# Substitutions in a minibinder designed against CSEP0359

The target was CSEP0359, a putative effector protein from Blumeria.

Target sequence: MKYFSIAAVALSVVTSASLHITDEGEIFQNGVRRPILNSNFRMSCLENTFYNENQILDFAQKAYRIIENSKSRLDRCTFDPFPKEVLYIYHIGKSQTQATGQISHYMIINFVGQFFAGFYQYQGNEGQVTKLCEFDEGTTFIFPGTLDDSAHSAK

Starting binder sequence: MSEEEKFQDEMFQDFFDYAETYFPPYAKEIEEFRAEYRKAKAAGASYEDLMKMGKKFLRKLEKLARQ

All structures and outcomes described here were computed, and none was measured in an experiment.

## 1. E3R, F15Y and E62I

The first mutant altered the binder's Glu3 and Phe15 in helix 1 and Glu62 in helix 3. Their contacts were unknown, because the starting design could not be placed reliably on the target. The mutant ranked lower, so the starting sequence remained the working design. Its placement was also unresolved, leaving no structural explanation.

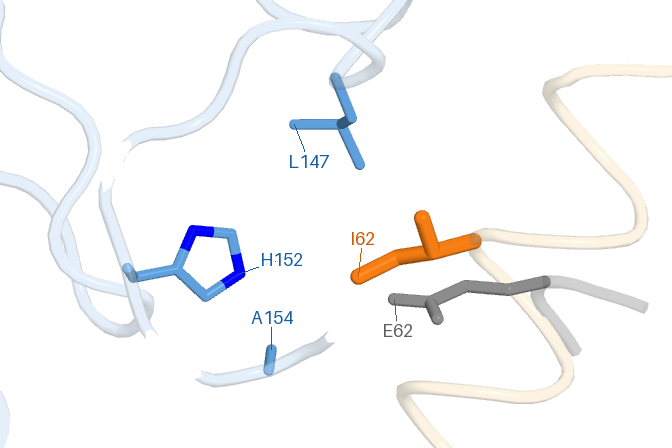
E62I near target Leu147, His152 and Ala154, with the old side chain gray, the new one orange and target residues blue. The close-ups each come from a single predicted structure, whose polar contacts are dashed; the description keeps to bonds found in a majority of the models.

## 2. M11Y

Binder Met11, in helix 1, likewise had no assignable partners. Replacing it with tyrosine gave a far better predicted binder, which became the working design. The complex now had a defined arrangement, with Tyr11 against the target's Ile67, Glu68 and Phe111. A rigid aromatic ring probably suited this partly hydrophobic patch better than flexible methionine did.

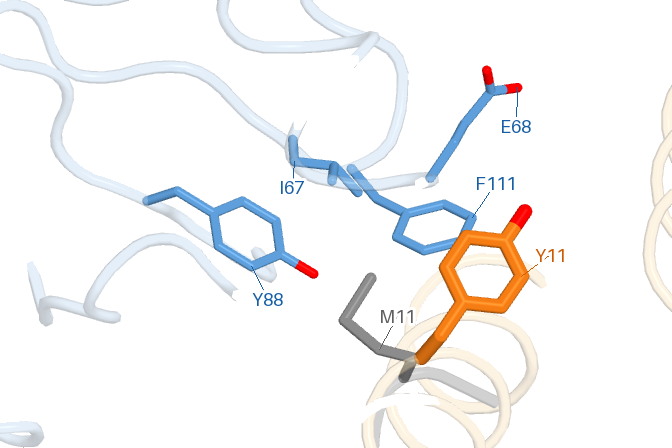
M11Y with target Ile67, Glu68, Tyr88 and Phe111.

## 3. E10A, Y22V and Y47L

In binder helix 1, Glu10 formed a salt bridge with target Arg73. Tyr22 lay against target Glu85, Pro144 and Gly145, hydrogen bonding to Glu85, Asn110 and the Pro144 backbone. Binder Tyr47, in helix 3, touched target Ser70 and bonded to the Glu68 backbone.

The mutant ranked about level with the working design and was not kept. It sat differently on the target: Ala10 met target Val112 and Gln114, while Val22 and Leu47 only grazed target Thr140 and Gln61, respectively. The tie therefore did not show that the original contacts were dispensable in the original orientation.

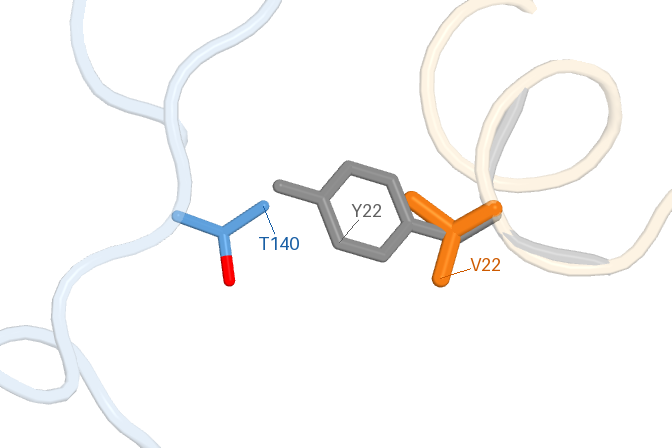
Y22V near target Thr140, with the old binder superimposed on the new pose.

## 4. E4K and E10L

Both substitutions removed acidic side chains from binder helix 1, where Glu4 rested on target Ser70 and Lys71, and Glu10 paired with target Arg73. This mutant ranked far lower and was discarded. No dependable complex emerged. A lysine beside target Lys71 and the loss of the salt bridge could each have been unfavorable, but this mutant did not separate them.

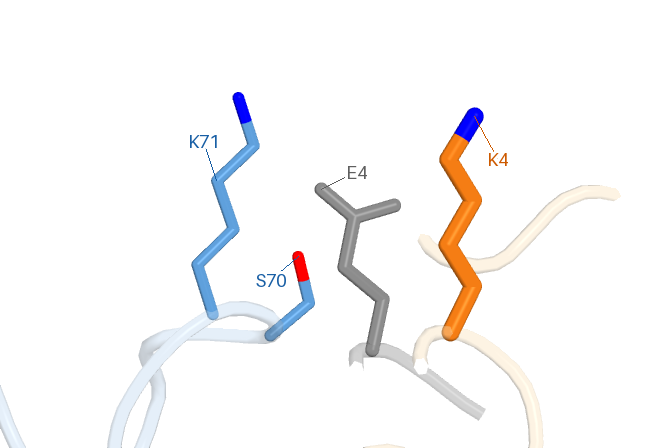
E4K beside target Ser70 and Lys71, with the mutant overlaid on the earlier design's pose.

## 5. M51Q, L58A and E62D

Along binder helix 3, Met51 touched target Glu68, Leu58 brushed target Phe111, and Glu62 lay against target Leu147. The triple mutant was a poorer predicted binder and was set aside. Gln51 gained a hydrogen bond to the Glu68 backbone, but Ala58 made no lasting contact and Asp62 scarcely reached Leu147. The shorter side chains may have loosened the fit of this helix.

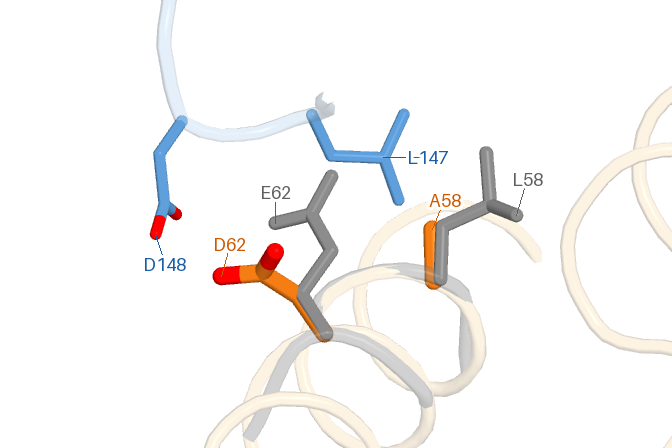
E62D and L58A with target Leu147 and Asp148, the old binder superimposed on the new pose.

## 6. E10L

Here binder Glu10, the salt-bridge partner of target Arg73, was changed alone. The result was a far poorer predicted binder, which was not retained. Its position on the target was uncertain. In this sequence, E10L was thus harmful even without E4K, perhaps because leucine gave up the charge pairing and nothing nearby compensated.

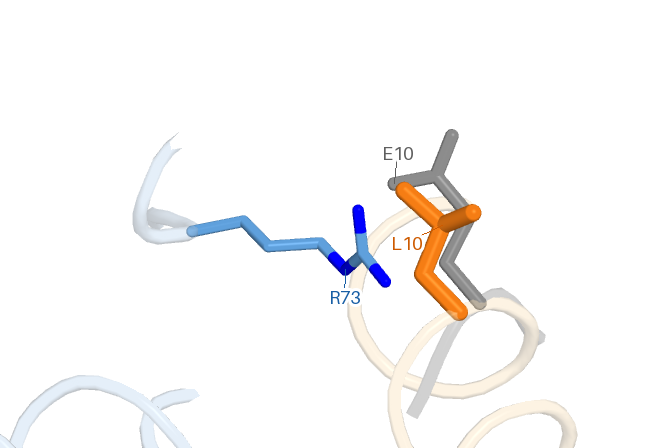
E10L beside target Arg73, with the mutant overlaid on the earlier design's pose.

## 7. F7N

Phe7, in binder helix 1, lay along the target loop from Ser70 to Arg73. Asparagine left the ranking essentially unchanged, and the working design stood.

Asn7 touched target Ser70 and Ser72 and hydrogen bonded to the backbone of Ser70 and Lys71. Binder Gln8 gained a bond to Ser70, and Tyr11 gained contact with Ser70 and a bond to the Ser72 backbone. Meanwhile, binder Tyr11 and Tyr47 lost interactions with target Glu68, as did binder Thr21 with target Lys84. The gains and losses appeared to cancel.

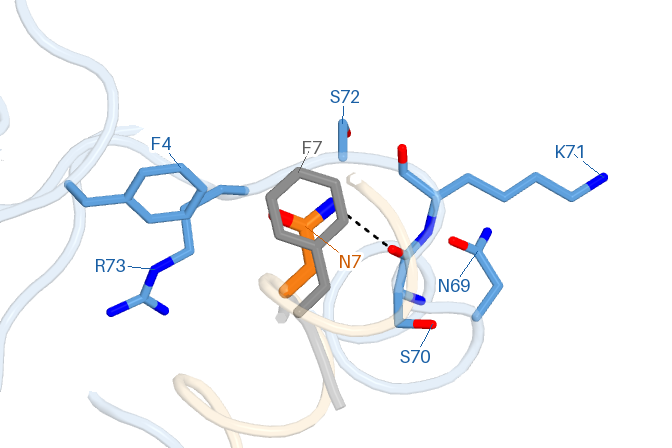
F7N with target Phe4, Asn69, Ser70, Lys71, Ser72 and Arg73.

## 8. D14E, D17N and F23L

Asp14, in binder helix 1, formed salt bridges with target Arg73 and Arg76, hydrogen bonded to Tyr88, and touched Val86 and Phe111. Binder Asp17 only skimmed target Val86, and Phe23, in the following loop, skimmed target Leu147.

Ranking far lower, the mutant was dropped. It could not be positioned with confidence. Lengthening Asp14 may have disrupted a closely fitted polar network, although the other substitutions could also have contributed.

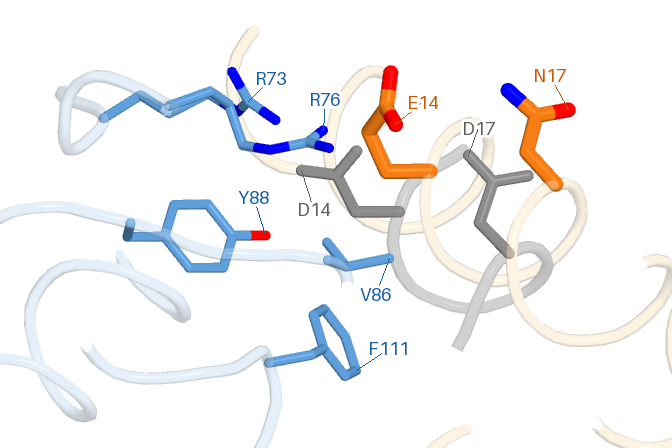
D14E and D17N with target Arg73, Arg76, Val86, Tyr88 and Phe111, the mutant overlaid on the earlier design's pose.

## 9. D17E, D49E and M51R

Binder Asp17 had marginal contact with target Val86. In binder helix 3, Asp49 had no regular partner and Met51 touched target Glu68. This mutant was a better predicted binder and became the working design.

Glu17 rested on Val86 and formed a salt bridge with target Arg76, presumably owing to its extra methylene. Arg51 kept the contact with Glu68 and added a salt bridge, while Glu49 remained uninvolved. The new charge pairs were the likely source of the gain, though neither was tested alone.

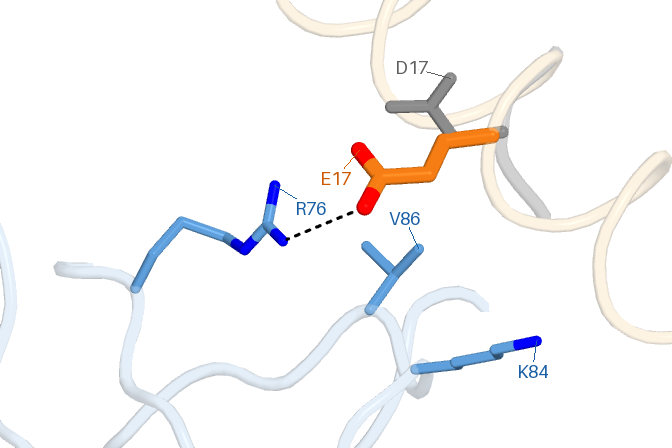
D17E with target Arg76, Lys84 and Val86.

## 10. Y11K and E62S

Binder Tyr11 occupied the patch formed by target Ile67, Glu68 and Phe111, while binder Glu62 touched target Leu147. The double mutant ranked far lower and was not carried forward.

The binder shifted, and its Phe7 lost contact with target Ser70. Lys11 still touched Ile67 and bonded to the backbone of target Ile66, Ile67, Asn69 and Ser72, but no longer met Phe111. Ser62 lost hold of the target. The new hydrogen bonds apparently could not offset the lost packing.

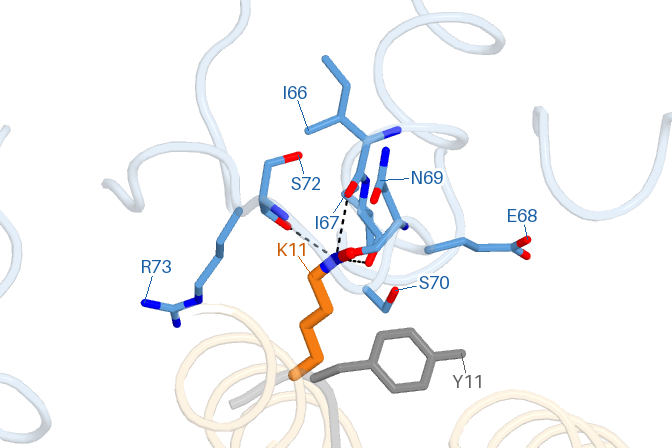
Y11K with target Ile66, Ile67, Glu68, Asn69, Ser70, Ser72 and Arg73.

## 11. F7N and E10L

Two earlier substitutions were combined, replacing binder Phe7, which lined target Ser70 to Arg73, and binder Glu10, which paired with Arg73. Together they ranked higher, and the mutant became the working design.

Asn7 touched target Ser70, and Leu10 lay against Arg73, plausibly along its aliphatic stem. Binder Tyr47 gained contact with target Asn69 and a hydrogen bond to Ser70, while binder Glu4 and Gln8 withdrew from Ser70. Separately, F7N had been neutral and E10L strongly unfavorable. Removing the bulky ring may have let leucine settle beside the loop, but the substitutions from mutant 9 were now present too and could have altered the response.

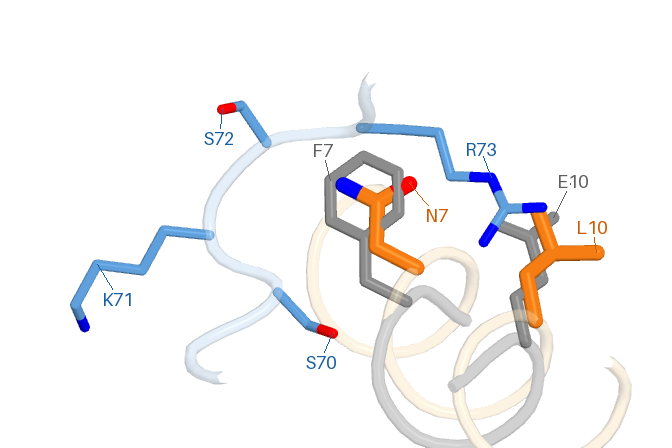
F7N and E10L with target Ser70, Lys71, Ser72 and Arg73.

## 12. N7F, L10E and Y11L

Binder Asn7 and Leu10, touching target Ser70 and Arg73 respectively, were reverted. Leucine replaced binder Tyr11, which sat against target Ile67, Glu68 and Phe111. The mutant was a far poorer predicted binder and was rejected.

No reliable arrangement was found. The reversions alone would have restored mutant 9, which had a defined interface, so Y11L accounted for its loss. Hydrophobicity alone seemed insufficient at position 11, where leucine, like methionine, lacked tyrosine's broad ring and hydroxyl.

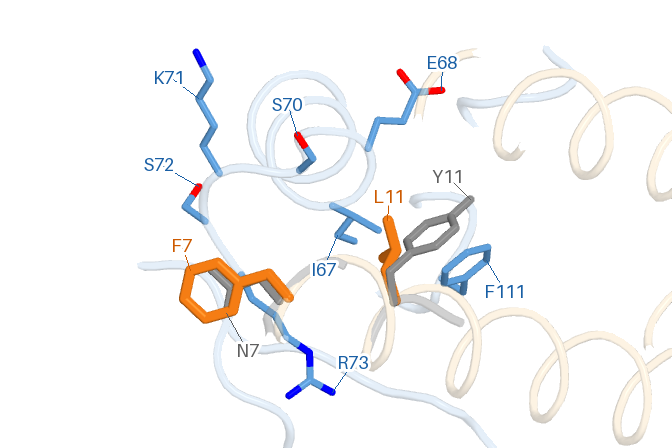
Y11L and N7F with target Ile67, Glu68, Ser70, Lys71, Ser72, Arg73 and Phe111.

## 13. L58I and R59E

In binder helix 3, Leu58 made glancing contact with target Phe111, and Arg59 had no consistent partner. The ranking hardly moved, and neither substitution was kept. Neither new residue engaged the target, and binder Lys55 lost its salt bridge with target Glu68. These positions, and that bridge, probably contributed little.

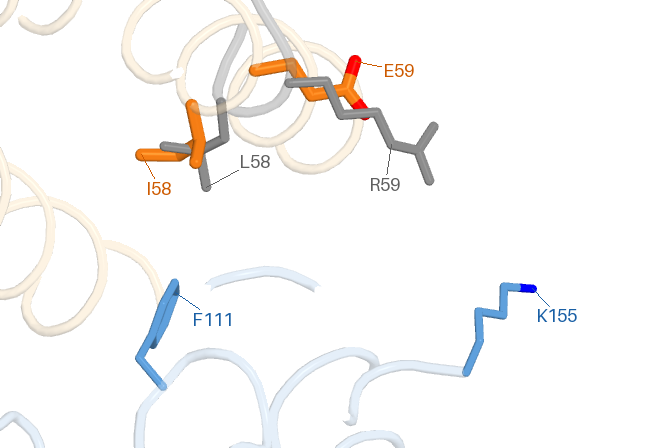
L58I and R59E with target Phe111 and Lys155.

## 14. E17R, Y18K and K55L

Binder Glu17 paired with target Arg76 and touched Val86, binder Tyr18 covered target Phe111 and Val112, and binder Lys55 paired with target Glu68. A far poorer predicted binder resulted, and the working design was retained.

The mutant had no well-defined placement. Arg17 would have faced a like charge, Lys18 would have brought charge to a hydrophobic patch, and Leu55 could not form a salt bridge. Their individual effects remained unresolved.

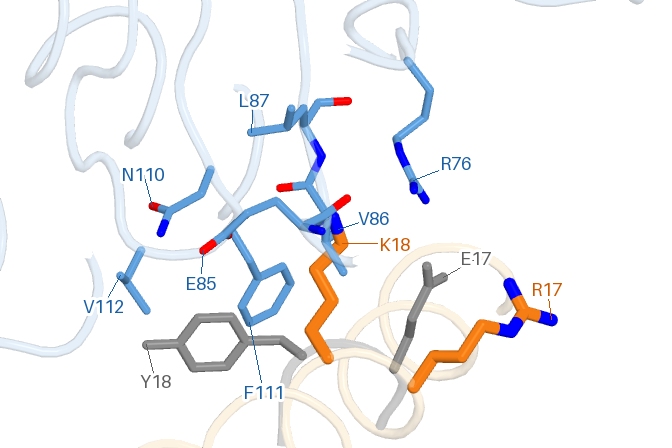
Y18K and E17R with target Arg76, Glu85, Val86, Leu87, Asn110, Phe111 and Val112, the mutant overlaid on the earlier design's pose.

## 15. K6R

Lys6, in binder helix 1, had no persistent contact with the target. The arginine mutant ranked about the same and was not adopted. Arg6 also stayed clear of the target, consistent with a charge-preserving change outside the interface.

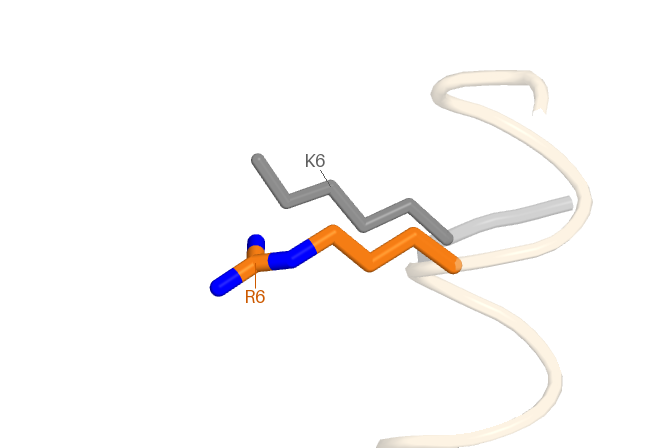
K6R, with no target residue near enough to be drawn.

## 16. N7I, Y22W and L58Q

Binder Asn7 touched target Ser70, and binder Leu58 grazed target Phe111. Binder Tyr22 hydrogen bonded to target Glu85 and lay against it, Pro144 and Gly145. This mutant ranked far lower and was not kept.

Its complex could not be modelled reliably. Tryptophan, bulkier and lacking the hydroxyl, may have fitted the Tyr22 site badly, and branched Ile7 may have suited the polar loop poorly. No single substitution could be held responsible.

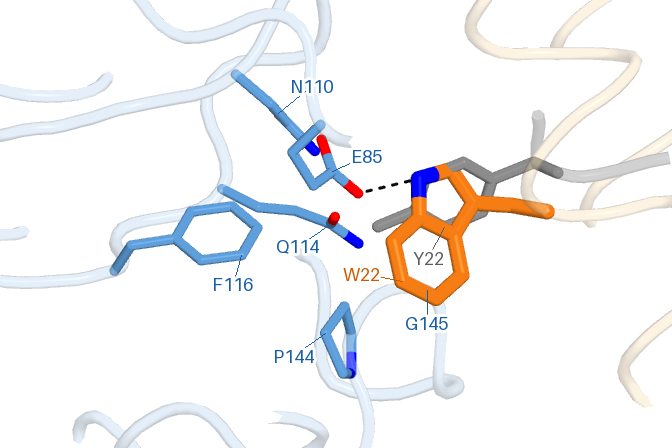
Y22W with target Glu85, Asn110, Gln114, Phe116, Pro144 and Gly145.

## The final design

The best design overall was mutant 11, carrying F7N, E10L, M11Y, D17E, D49E and M51R. It was a far better predicted binder than the starting sequence, and its interface was modelled with confidence.

Final binder sequence: MSEEEKNQDLYFQDFFEYAETYFPPYAKEIEEFRAEYRKAKAAGASYEELRKMGKKFLRKLEKLARQ

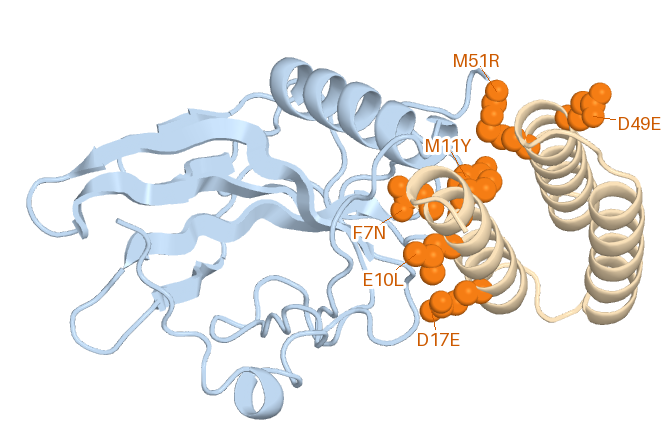
The whole final complex, with the target pale blue, the binder pale orange and side chains that differ from the start as orange spheres.

## What the predictions favored

The predictions favored a binder whose helix 1 supplied most of the interface. The clearest preference was for tyrosine at position 11, against target Ile67, Glu68 and Phe111, over methionine or leucine. Binder Phe15 and Tyr18 added aromatic contacts with Phe111, and Tyr18 also reached target Val112.

Beside this cluster, the favored designs met the target's arginines with acids: binder Asp14 for Arg73 and Arg76, and Glu17 for Arg76. Binder Thr21 bonded to the target's Lys84 backbone, and Tyr22 combined ring packing near target Pro144 with a hydrogen bond to Glu85. Along the target's Ser70 to Arg73 loop, small polar Asn7 and hydrophobic Leu10 were favored as a pair. From binder helix 3, Tyr47 bonded to target Ser70 and the Glu68 backbone, while basic Arg51 and Lys55 complemented Glu68. Binder positions 6, 49 and 59 appeared peripheral.

The predictions argued against losing the ring at binder position 11 and against introducing Leu10 while keeping Phe7. More tentatively, since these substitutions were only tried in groups, they disfavored lengthening Asp14, placing positive charges at binder positions 17 and 18, enlarging Tyr22 and replacing Glu62.